User: What is the target, and where does the nanobody sit on it? These are the sequences.

Target: MVKGYILVITKPGKEYEVAREILKMPFVDDVDVTYGLWDLVVRVNAPSFPELDKVIMTIRSLKDIEQTATLVSQEPGA

Starting nanobody: QVQLVESGGGLVQPGGSLRLSCAASGFTFEDYAMNWVRQPPGKGLEWVSGISGGSILITYADSVEGRFTIIRDNDKKMVYLQMTSLKTEDTAVYYCARYDPGSSRSSENHEGQGTQVTVSS

A model of the two together, with the target as the first chain:
């Protein structure tokens, strides 16, 4: 399993609509609407990097996305 | 109450085809990603394929990519798995499952009863 955090800036006023669409994706464990520079924090737990990458690319393809950044979790002892 | 009912399994020769169906009820179907998982004889569950609520993300395990196609029909509350070029290694009970994001609590009935697929000469 590969864990990632996808940070998202949406168009103003679209945060909850975008969060709802992201929650419909496989491997998405949680979406938090946040205060500050980033609007959403998406937690993903995917079977492998190719599946994680597909989630990332699908999020980037949604309407009302302005920016994304991805943090991939480093497993202890790897 | 969440219900998932699989059908369409059977006995098929290697190289053959089958289409599995999953009828869903008891929840807002389009709001959830759906998966196919399988259990080969004497083994644990193996993830096969997943599809997002709007079908904009479709994923496959490496072992089935190029041979299996997952489709959903949100109007009919149905998920399908079109299987082609079947191999003996595909022999398993196939389950339709709802993906429950962020759940650490016990979820009831988010997997169906399963449908047997047997690939044998």
């Amino acid at each position: 399993m590969v864990k990632g955090y996808i940070l998202v800036i949406t168009k103003p006023g679209k945060e909850y609509e975008v969060a709802r669409e992201i929650l419909k994706m496989p491997f998405v464990d949680d979406v938090d609407v946040t205060y500050g520079l980033w609007d959403l924090v998406v937690r993903v737990n995917a079977p492998s990097f190719p599946e994680l990458d597909k989630v990332i690319m699908t999020i980037r393809s949604l309407k009302d996305i302005e920016q994304t950044a991805t943090l991939v979790s480093q497993e202890p002892g790897a | 109450q969440v219900q998932l009912v699989e059908s369409g399994g059977g006995l098929v020769q290697p190289g053959g085809s089958l289409r599995l169906s999953c009828a869903a009820s008891g929840f807002t179907f389009e709001d959830y990603a759906m998966n196919w998982v399988r259990q080969p004889p004497g083994k644990g569950l193996e993830w096969v394929s997943g599809i997002s609520g709007g079908s904009i993300l479709i994923t496959y395990a490496d072992s089935v990519e190029g041979r299996f196609t997952i489709i959903r029909d949100n109007d009919k509350k149905m998920v399908y798995l079109q299987m082609t070029s079947l191999k003996t290694e595909d022999t398993a009970v196939y389950y339709c499952a709802r993906y429950d994001p962020g759940s650490s609590r016990s979820s009831e009935n988010h997997e169906g009863q399963g449908t047997q697929v047997t690939v044998s000469s």

Expert: The target is an AsnC/Lrp ligand binding domain protein from Thermofilaceae. The site spans its Met25 to Phe27 loop, strand residue Asp29, and helices bearing Lys24, Lys54 and Thr58. Numbering is sequential along each chain, without an antibody scheme. All structures here are predicted, and the binding outcomes are computed from them, not measured.

Each variant edits the baseline, the best nanobody so far, and its edits carry forward only if it ranks higher.

User: What happens with L57Q and Y99W?

Expert: Leu57 rests against target Met25, Pro26, Lys54, Val55 and Thr58, while Tyr99 meets target Phe27 and Val28 and hydrogen-bonds to Asp29. Predicted binding is reduced, and no reliable pose emerges. Polar glutamine may suit leucine's largely nonpolar patch poorly, though tryptophan's bulk could also matter.

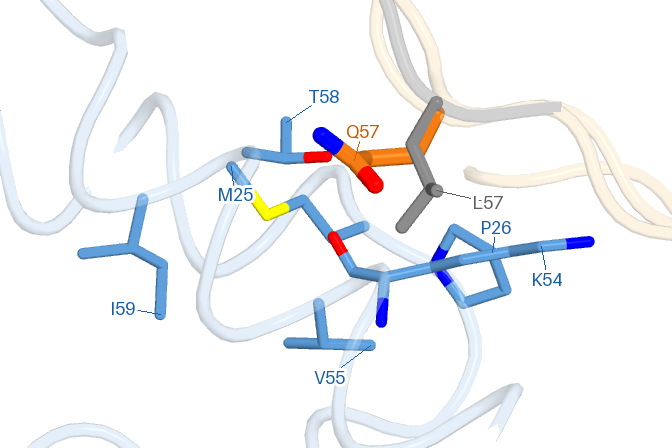
L57Q is overlaid on the baseline pose near target Pro26, Val55 and Thr58, with the old side chain gray, the new one orange and target residues blue. Each close-up shows one of several predicted models, with close polar atoms joined by dashes; the text counts only contacts that most of the models share.

User: And E30K, G53E and T59R?

Expert: Glu30 grazes target Lys24, Gly53 shares a backbone hydrogen bond with that lysine, and Thr59 lies against target Phe27 and Lys54. This variant ranks lower, with its placement uncertain. Glutamate might crowd the backbone contact, or target Lys54 might repel the arginine.

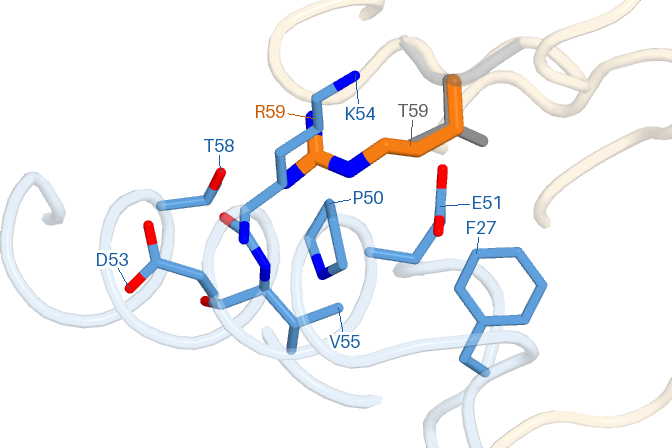
T59R is overlaid on the baseline pose near target Phe27, Glu51 and Lys54.

User: What about Y32H with G102F?

Expert: Tyr32 only brushes target Lys24, and Gly102 bonds backbone to backbone with target Asp29. Predicted binding is greatly improved, so both edits enter the baseline.

Phe102 nestles against target Met1, Asn45 and Pro47. Binder Ser103 and Ser104 now hydrogen-bond to target Asp29, and binder Asp100 reaches target Phe27. Binder Leu57 leaves target Met25, and binder Glu65 loses its salt bridge to target Lys54, but binder Asp62 also escapes the like charge of target Glu51. Burying the new ring is a plausible source of the gain, since His32 remains peripheral, although the edits are not tested separately.

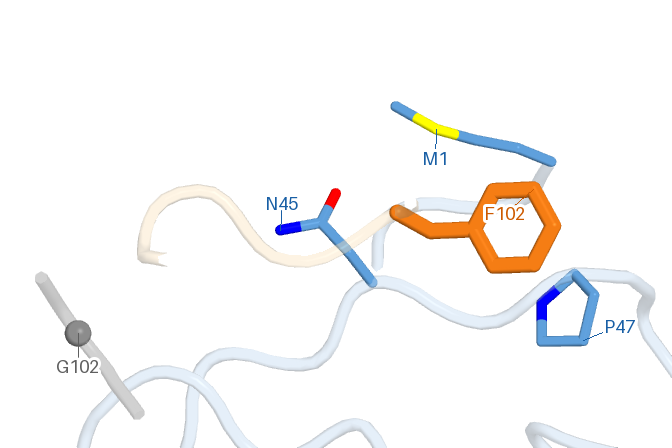
G102F appears beside target Met1, Asn45 and Pro47, with the old binder overlaid on the new pose.

User: How do D31T, G50D and I56V fare?

Expert: Asp31 lightly touches target Leu23 and Lys24, Gly50 skims target Pro26, and Ile56 leans on target Thr58. Computed binding goes down sharply, leaving no dependable pose. Aspartate may put a charge beside the nonpolar proline, and valine offers less packing surface than isoleucine.

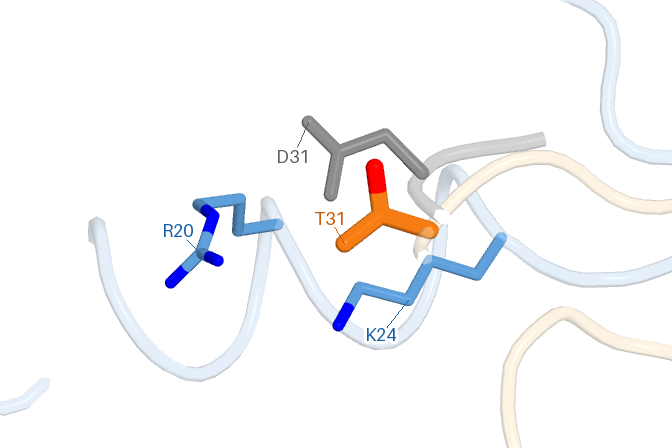
D31T is overlaid on the baseline pose near target Arg20 and Lys24.

User: What do A33M and D100M do?

Expert: Ala33 makes a backbone hydrogen bond with target Lys24 and fits against Met25 and Pro26. Asp100 contacts target Phe27. The pair is predicted to destabilize the complex severely, and the new contacts cannot be assigned. Methionine may be too long where the two backbones approach so closely.

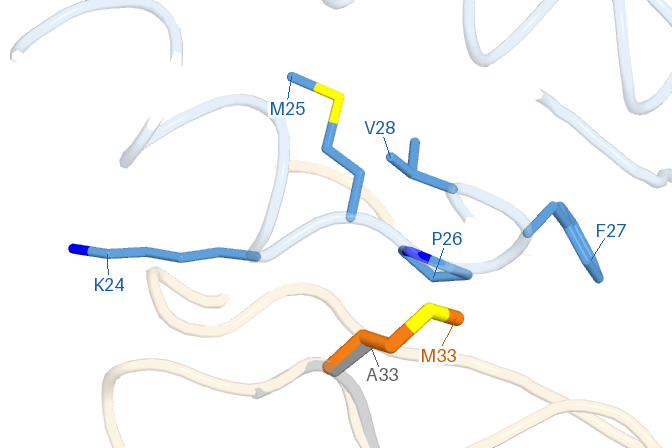
A33M is overlaid on the baseline pose beside target Lys24, Met25 and Pro26.

User: And L57W, T59I and R105Y?

Expert: Leu57 covers target Pro26, Lys54, Val55 and Thr58, Thr59 meets target Phe27 and Glu51, and Arg105 just reaches target Asp29. Predicted affinity decreases steeply, with no convincing pose. Tryptophan could overfill leucine's space, while isoleucine removes a hydroxyl near the target's glutamate.

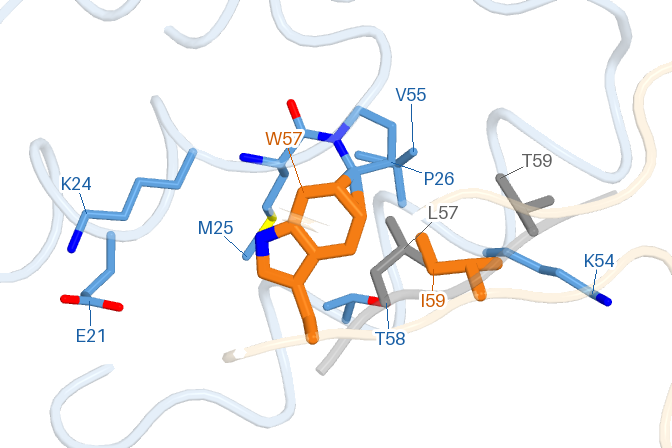
L57W and T59I are shown with target Pro26, Lys54, Val55 and Thr58.

User: What comes of N35D, G50L and R105Y?

Expert: Asn35 and Gly50 both graze target Pro26, and Arg105 has slight contact with target Asp29. The variant ranks far lower and cannot be placed with confidence. Both replacements of Gly50 add bulk where there may be little room, but each comes with other edits.

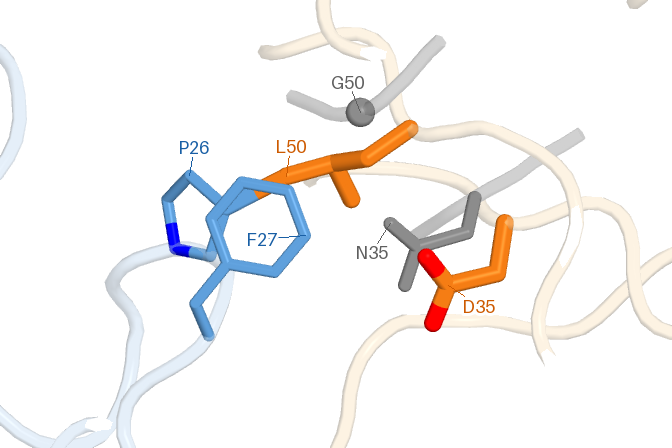
G50L and N35D are shown with target Pro26 and Phe27.

User: How about M34I, D100P and S106F?

Expert: Met34 and Ser106 have no consistent contact with the target, while Asp100 lies against target Phe27. Computed binding goes up, and all three edits join the baseline.

Ile34 and Phe106 still lack steady contacts and Pro100 only brushes target Phe27, but binder Phe102 gains target Ala46. Proline may stiffen the binder's loop in a useful shape, though the contacts alone do not explain the gain.

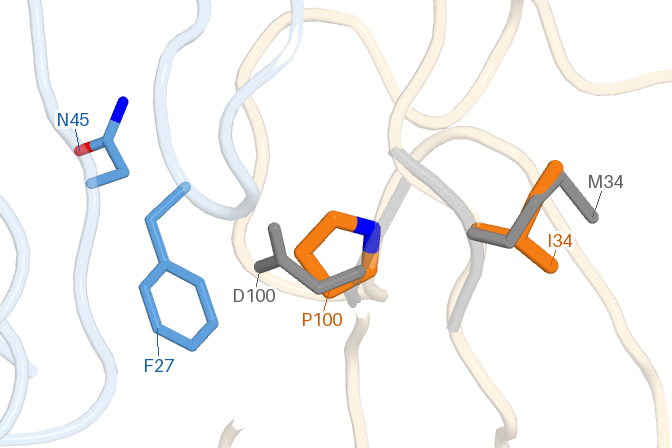
D100P and M34I are shown with target Phe27 and Asn45.

User: What follows from D31E and A33L?

Expert: Asp31 skims target Leu23 and Lys24. Ala33 holds its backbone bond to target Lys24 and sits against Pro26. Predicted binding is greatly reduced, without a trustworthy pose. Since D31E keeps its charge at the rim, crowding by leucine seems the likelier cause, echoing methionine at this position.

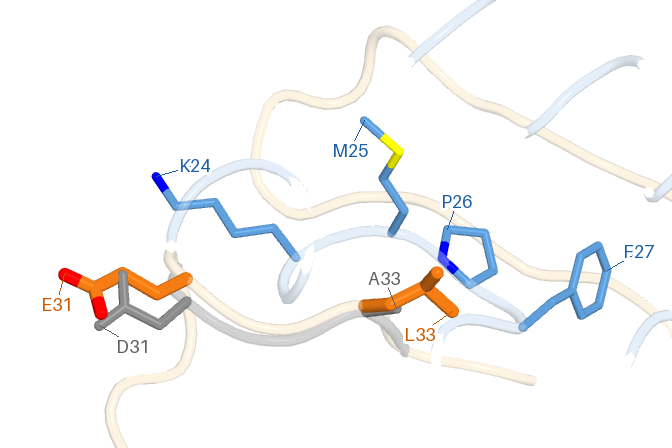
A33L and D31E are overlaid on the baseline pose near target Lys24 through Phe27.

User: And E30D with F102A?

Expert: Glu30 is at the edge of target Lys24, whereas Phe102 engages target Met1, Phe27, Asn45, Ala46 and Pro47. Predicted affinity decreases. Asp30 keeps the same faint contact, but Ala102 retains only target Met1. The lost ring probably outweighs new packing of binder Trp47 against target Glu51 and binder Pro100 against target Phe27.

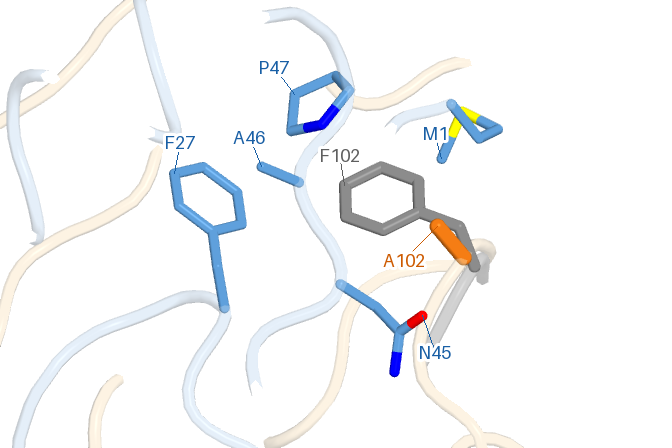
F102A is shown with target Met1, Phe27, Asn45, Ala46 and Pro47.

User: What is predicted for A33I, G53D and P100V?

Expert: Ala33 and Gly53 both hydrogen-bond to the backbone of target Lys24, and Pro100 lightly meets target Phe27. This combination ranks much lower, with its contacts unresolved. Larger side chains at 33 and 53 could force the backbones apart, and valine might loosen the loop.

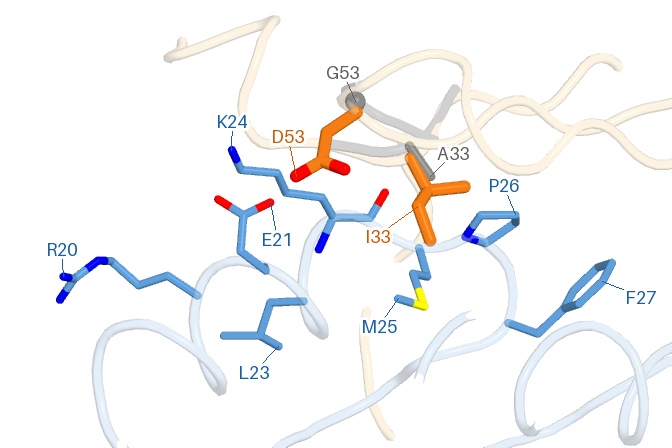
A33I and G53D are overlaid on the baseline pose around target Lys24, Met25 and Pro26.

User: What about I34M, F102G and S104K?

Expert: Ile34 makes no lasting target contact, Phe102 fills the patch around target Met1 and Pro47, and Ser104 hydrogen-bonds to target Asp29. Computed binding goes down heavily, and no pose is well supported. Losing both the ring and the serine hydroxyl plausibly leaves the loop poorly anchored.

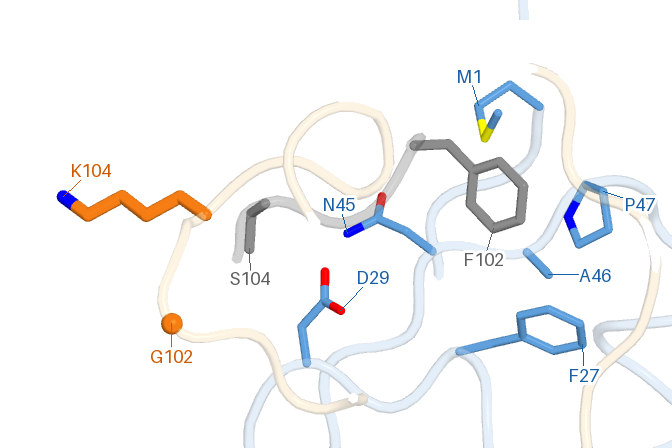
F102G and S104K are overlaid on the baseline pose near target Met1, Asp29 and Pro47.

User: How do E30D, F102G and F106S compare?

Expert: Glu30 grazes target Lys24, Phe102 occupies that same patch, and Phe106 has no regular partner on the target. Predicted binding is reduced. Contacts at 30 and 106 stay as they are, while Gly102 scarcely reaches target Met1 and Asn45. Binder Thr59 gains hydrogen bonds to target Glu51 and Lys54, apparently too little to replace the ring.

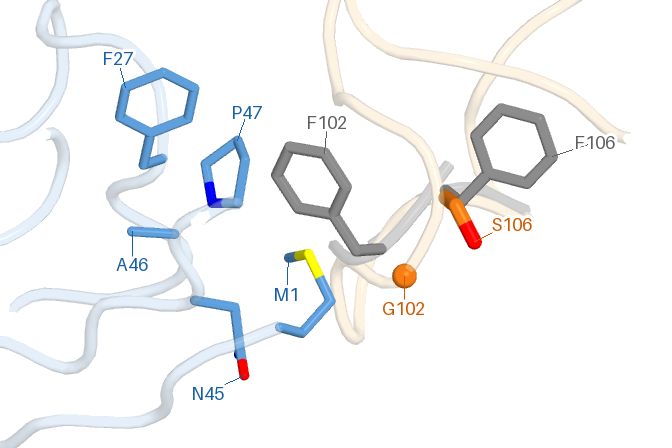
F102G and F106S are shown with target Met1, Asn45 and Pro47.

User: And G53D with S104Y?

Expert: Gly53 bonds to the backbone of target Lys24, and Ser104 to target Asp29. Together the edits are predicted to destabilize the complex greatly, and its arrangement becomes uncertain. Each enlarges a small residue at a hydrogen bond, so either could obstruct a close approach.

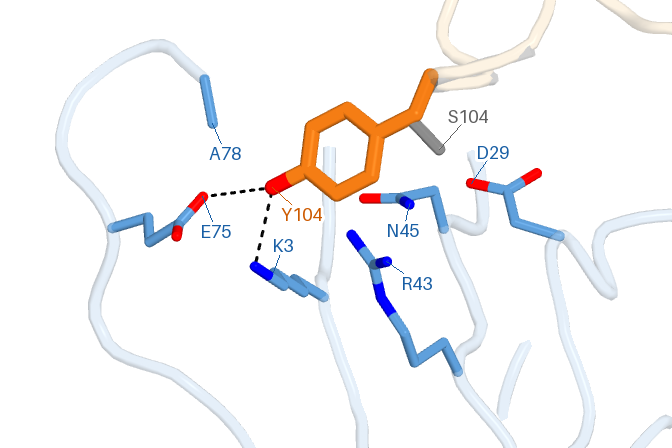
S104Y is shown with target Asp29, Arg43 and Asn45.

User: What happens with D31Y and N35V?

Expert: Asp31 has marginal contact with target Leu23 and Lys24, as Asn35 does with target Pro26. Predicted affinity decreases sharply, with no credible pose. Such faint contacts do not explain a loss this large.

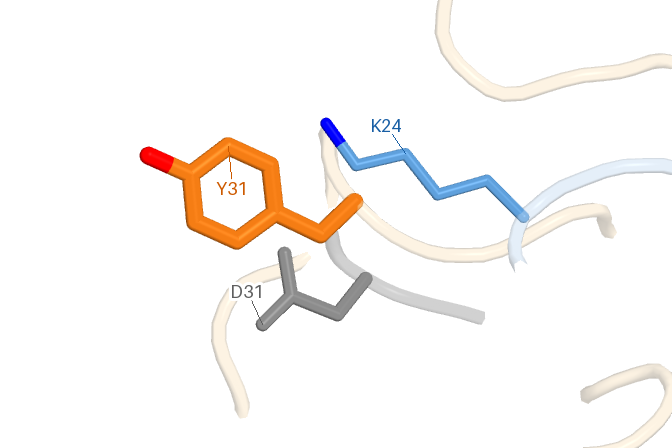
D31Y is shown beside target Lys24.

User: What about S52L, S103K and S104Y?

Expert: Ser52 skirts target Lys24, Met25 and Pro26, while Ser103 and Ser104 hydrogen-bond to target Asp29. The variant ranks far lower, and its position on the target is unclear. The bulkier replacements may be unable to reproduce the serines' short-range bonds, even though lysine complements aspartate's charge.

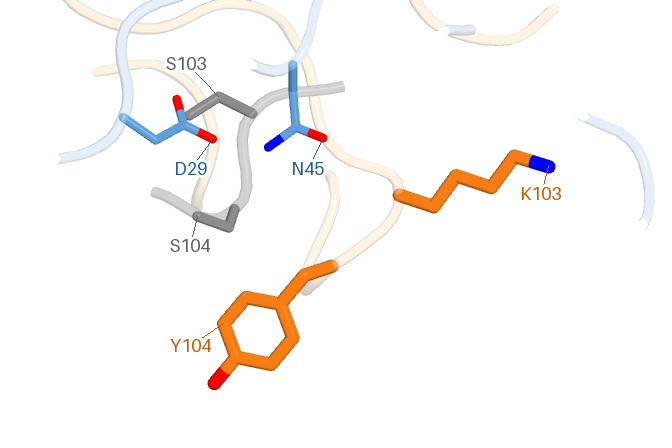
S104Y and S103K are overlaid on the baseline pose near target Asp29 and Asn45.

User: And F102G with S104K, keeping Ile34?

Expert: Phe102 spans target Met1, Phe27 and Asn45 through Pro47, and Ser104 bonds to target Asp29. Computed binding goes down greatly.

Gly102 merely brushes target Met1 and Asn45. Lys104 lies against target Asp29 and keeps the backbone hydrogen bond, but loses serine's other bond. It forms a salt bridge with target Asp30, yet also approaches the target's positive Arg43. Binder Thr59 adds hydrogen bonds to target Glu51 and Lys54, and binder Pro100 settles against target Phe27. The loss exceeds that of the F102G variant retaining Ser104, suggesting a cost from lysine, although other edits differ too.

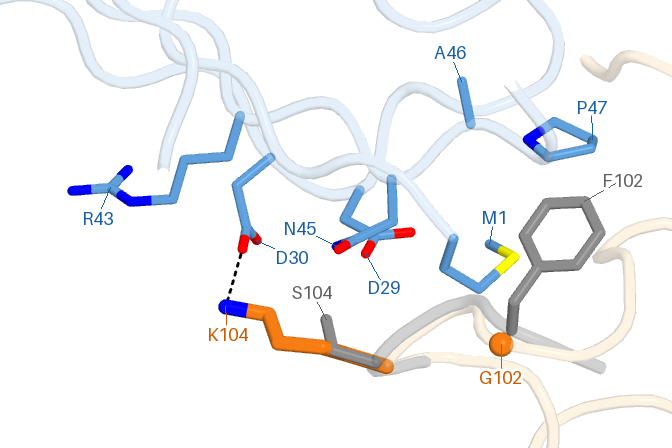
F102G and S104K are shown with target Met1, Asp29, Asp30 and Arg43.

User: Which design ranks highest overall?

Expert: The baseline carrying Y32H, M34I, D100P, G102F and S106F. It ranks far higher than the starting nanobody, and its interface is predicted with moderate confidence.

Its sequence: QVQLVESGGGLVQPGGSLRLSCAASGFTFEDHAINWVRQPPGKGLEWVSGISGGSILITYADSVEGRFTIIRDNDKKMVYLQMTSLKTEDTAVYYCARYPPFSSRFSENHEGQGTQVTVSS

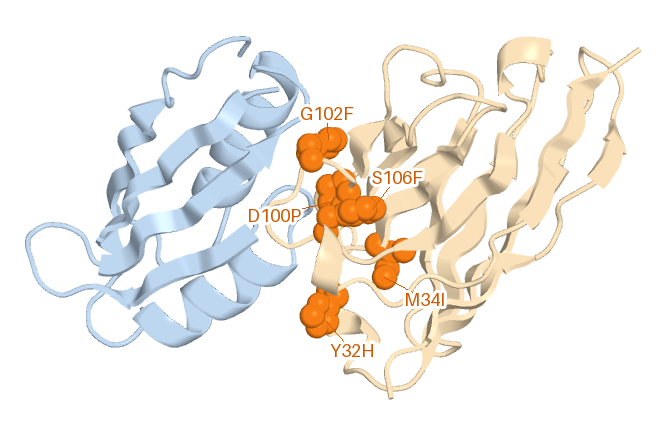
The whole complex shows the target in pale blue and the binder in pale orange, with side chains that differ from the start as orange spheres.

User: What does this target want from a binder?

Expert: The predictions favor a large nonpolar side chain, here phenylalanine, at binder position 102, against target Met1, Phe27 and Asn45 through Pro47. Beside it, they favor small hydrogen-bonding residues, Ser103 and Ser104, facing target Asp29. Proline at 100 may support that loop.

Binder Ala33 and Gly53 appear to need their small size to reach the backbone of target Lys24. Binder Trp47, Ile56, Leu57 and Thr59 supply mostly nonpolar packing across target Pro26, Phe27 and the helix bearing Lys54 and Thr58, although Trp47 is never varied.

The predictions disfavor variants that enlarge binder positions 33, 50, 53 or 104, replace Leu57 with a polar or bulkier residue, or remove the ring at 102. Even lightly touching positions such as 31 and 35 cannot be assumed free to change. Because every variant combines edits, these preferences for individual positions remain inferences.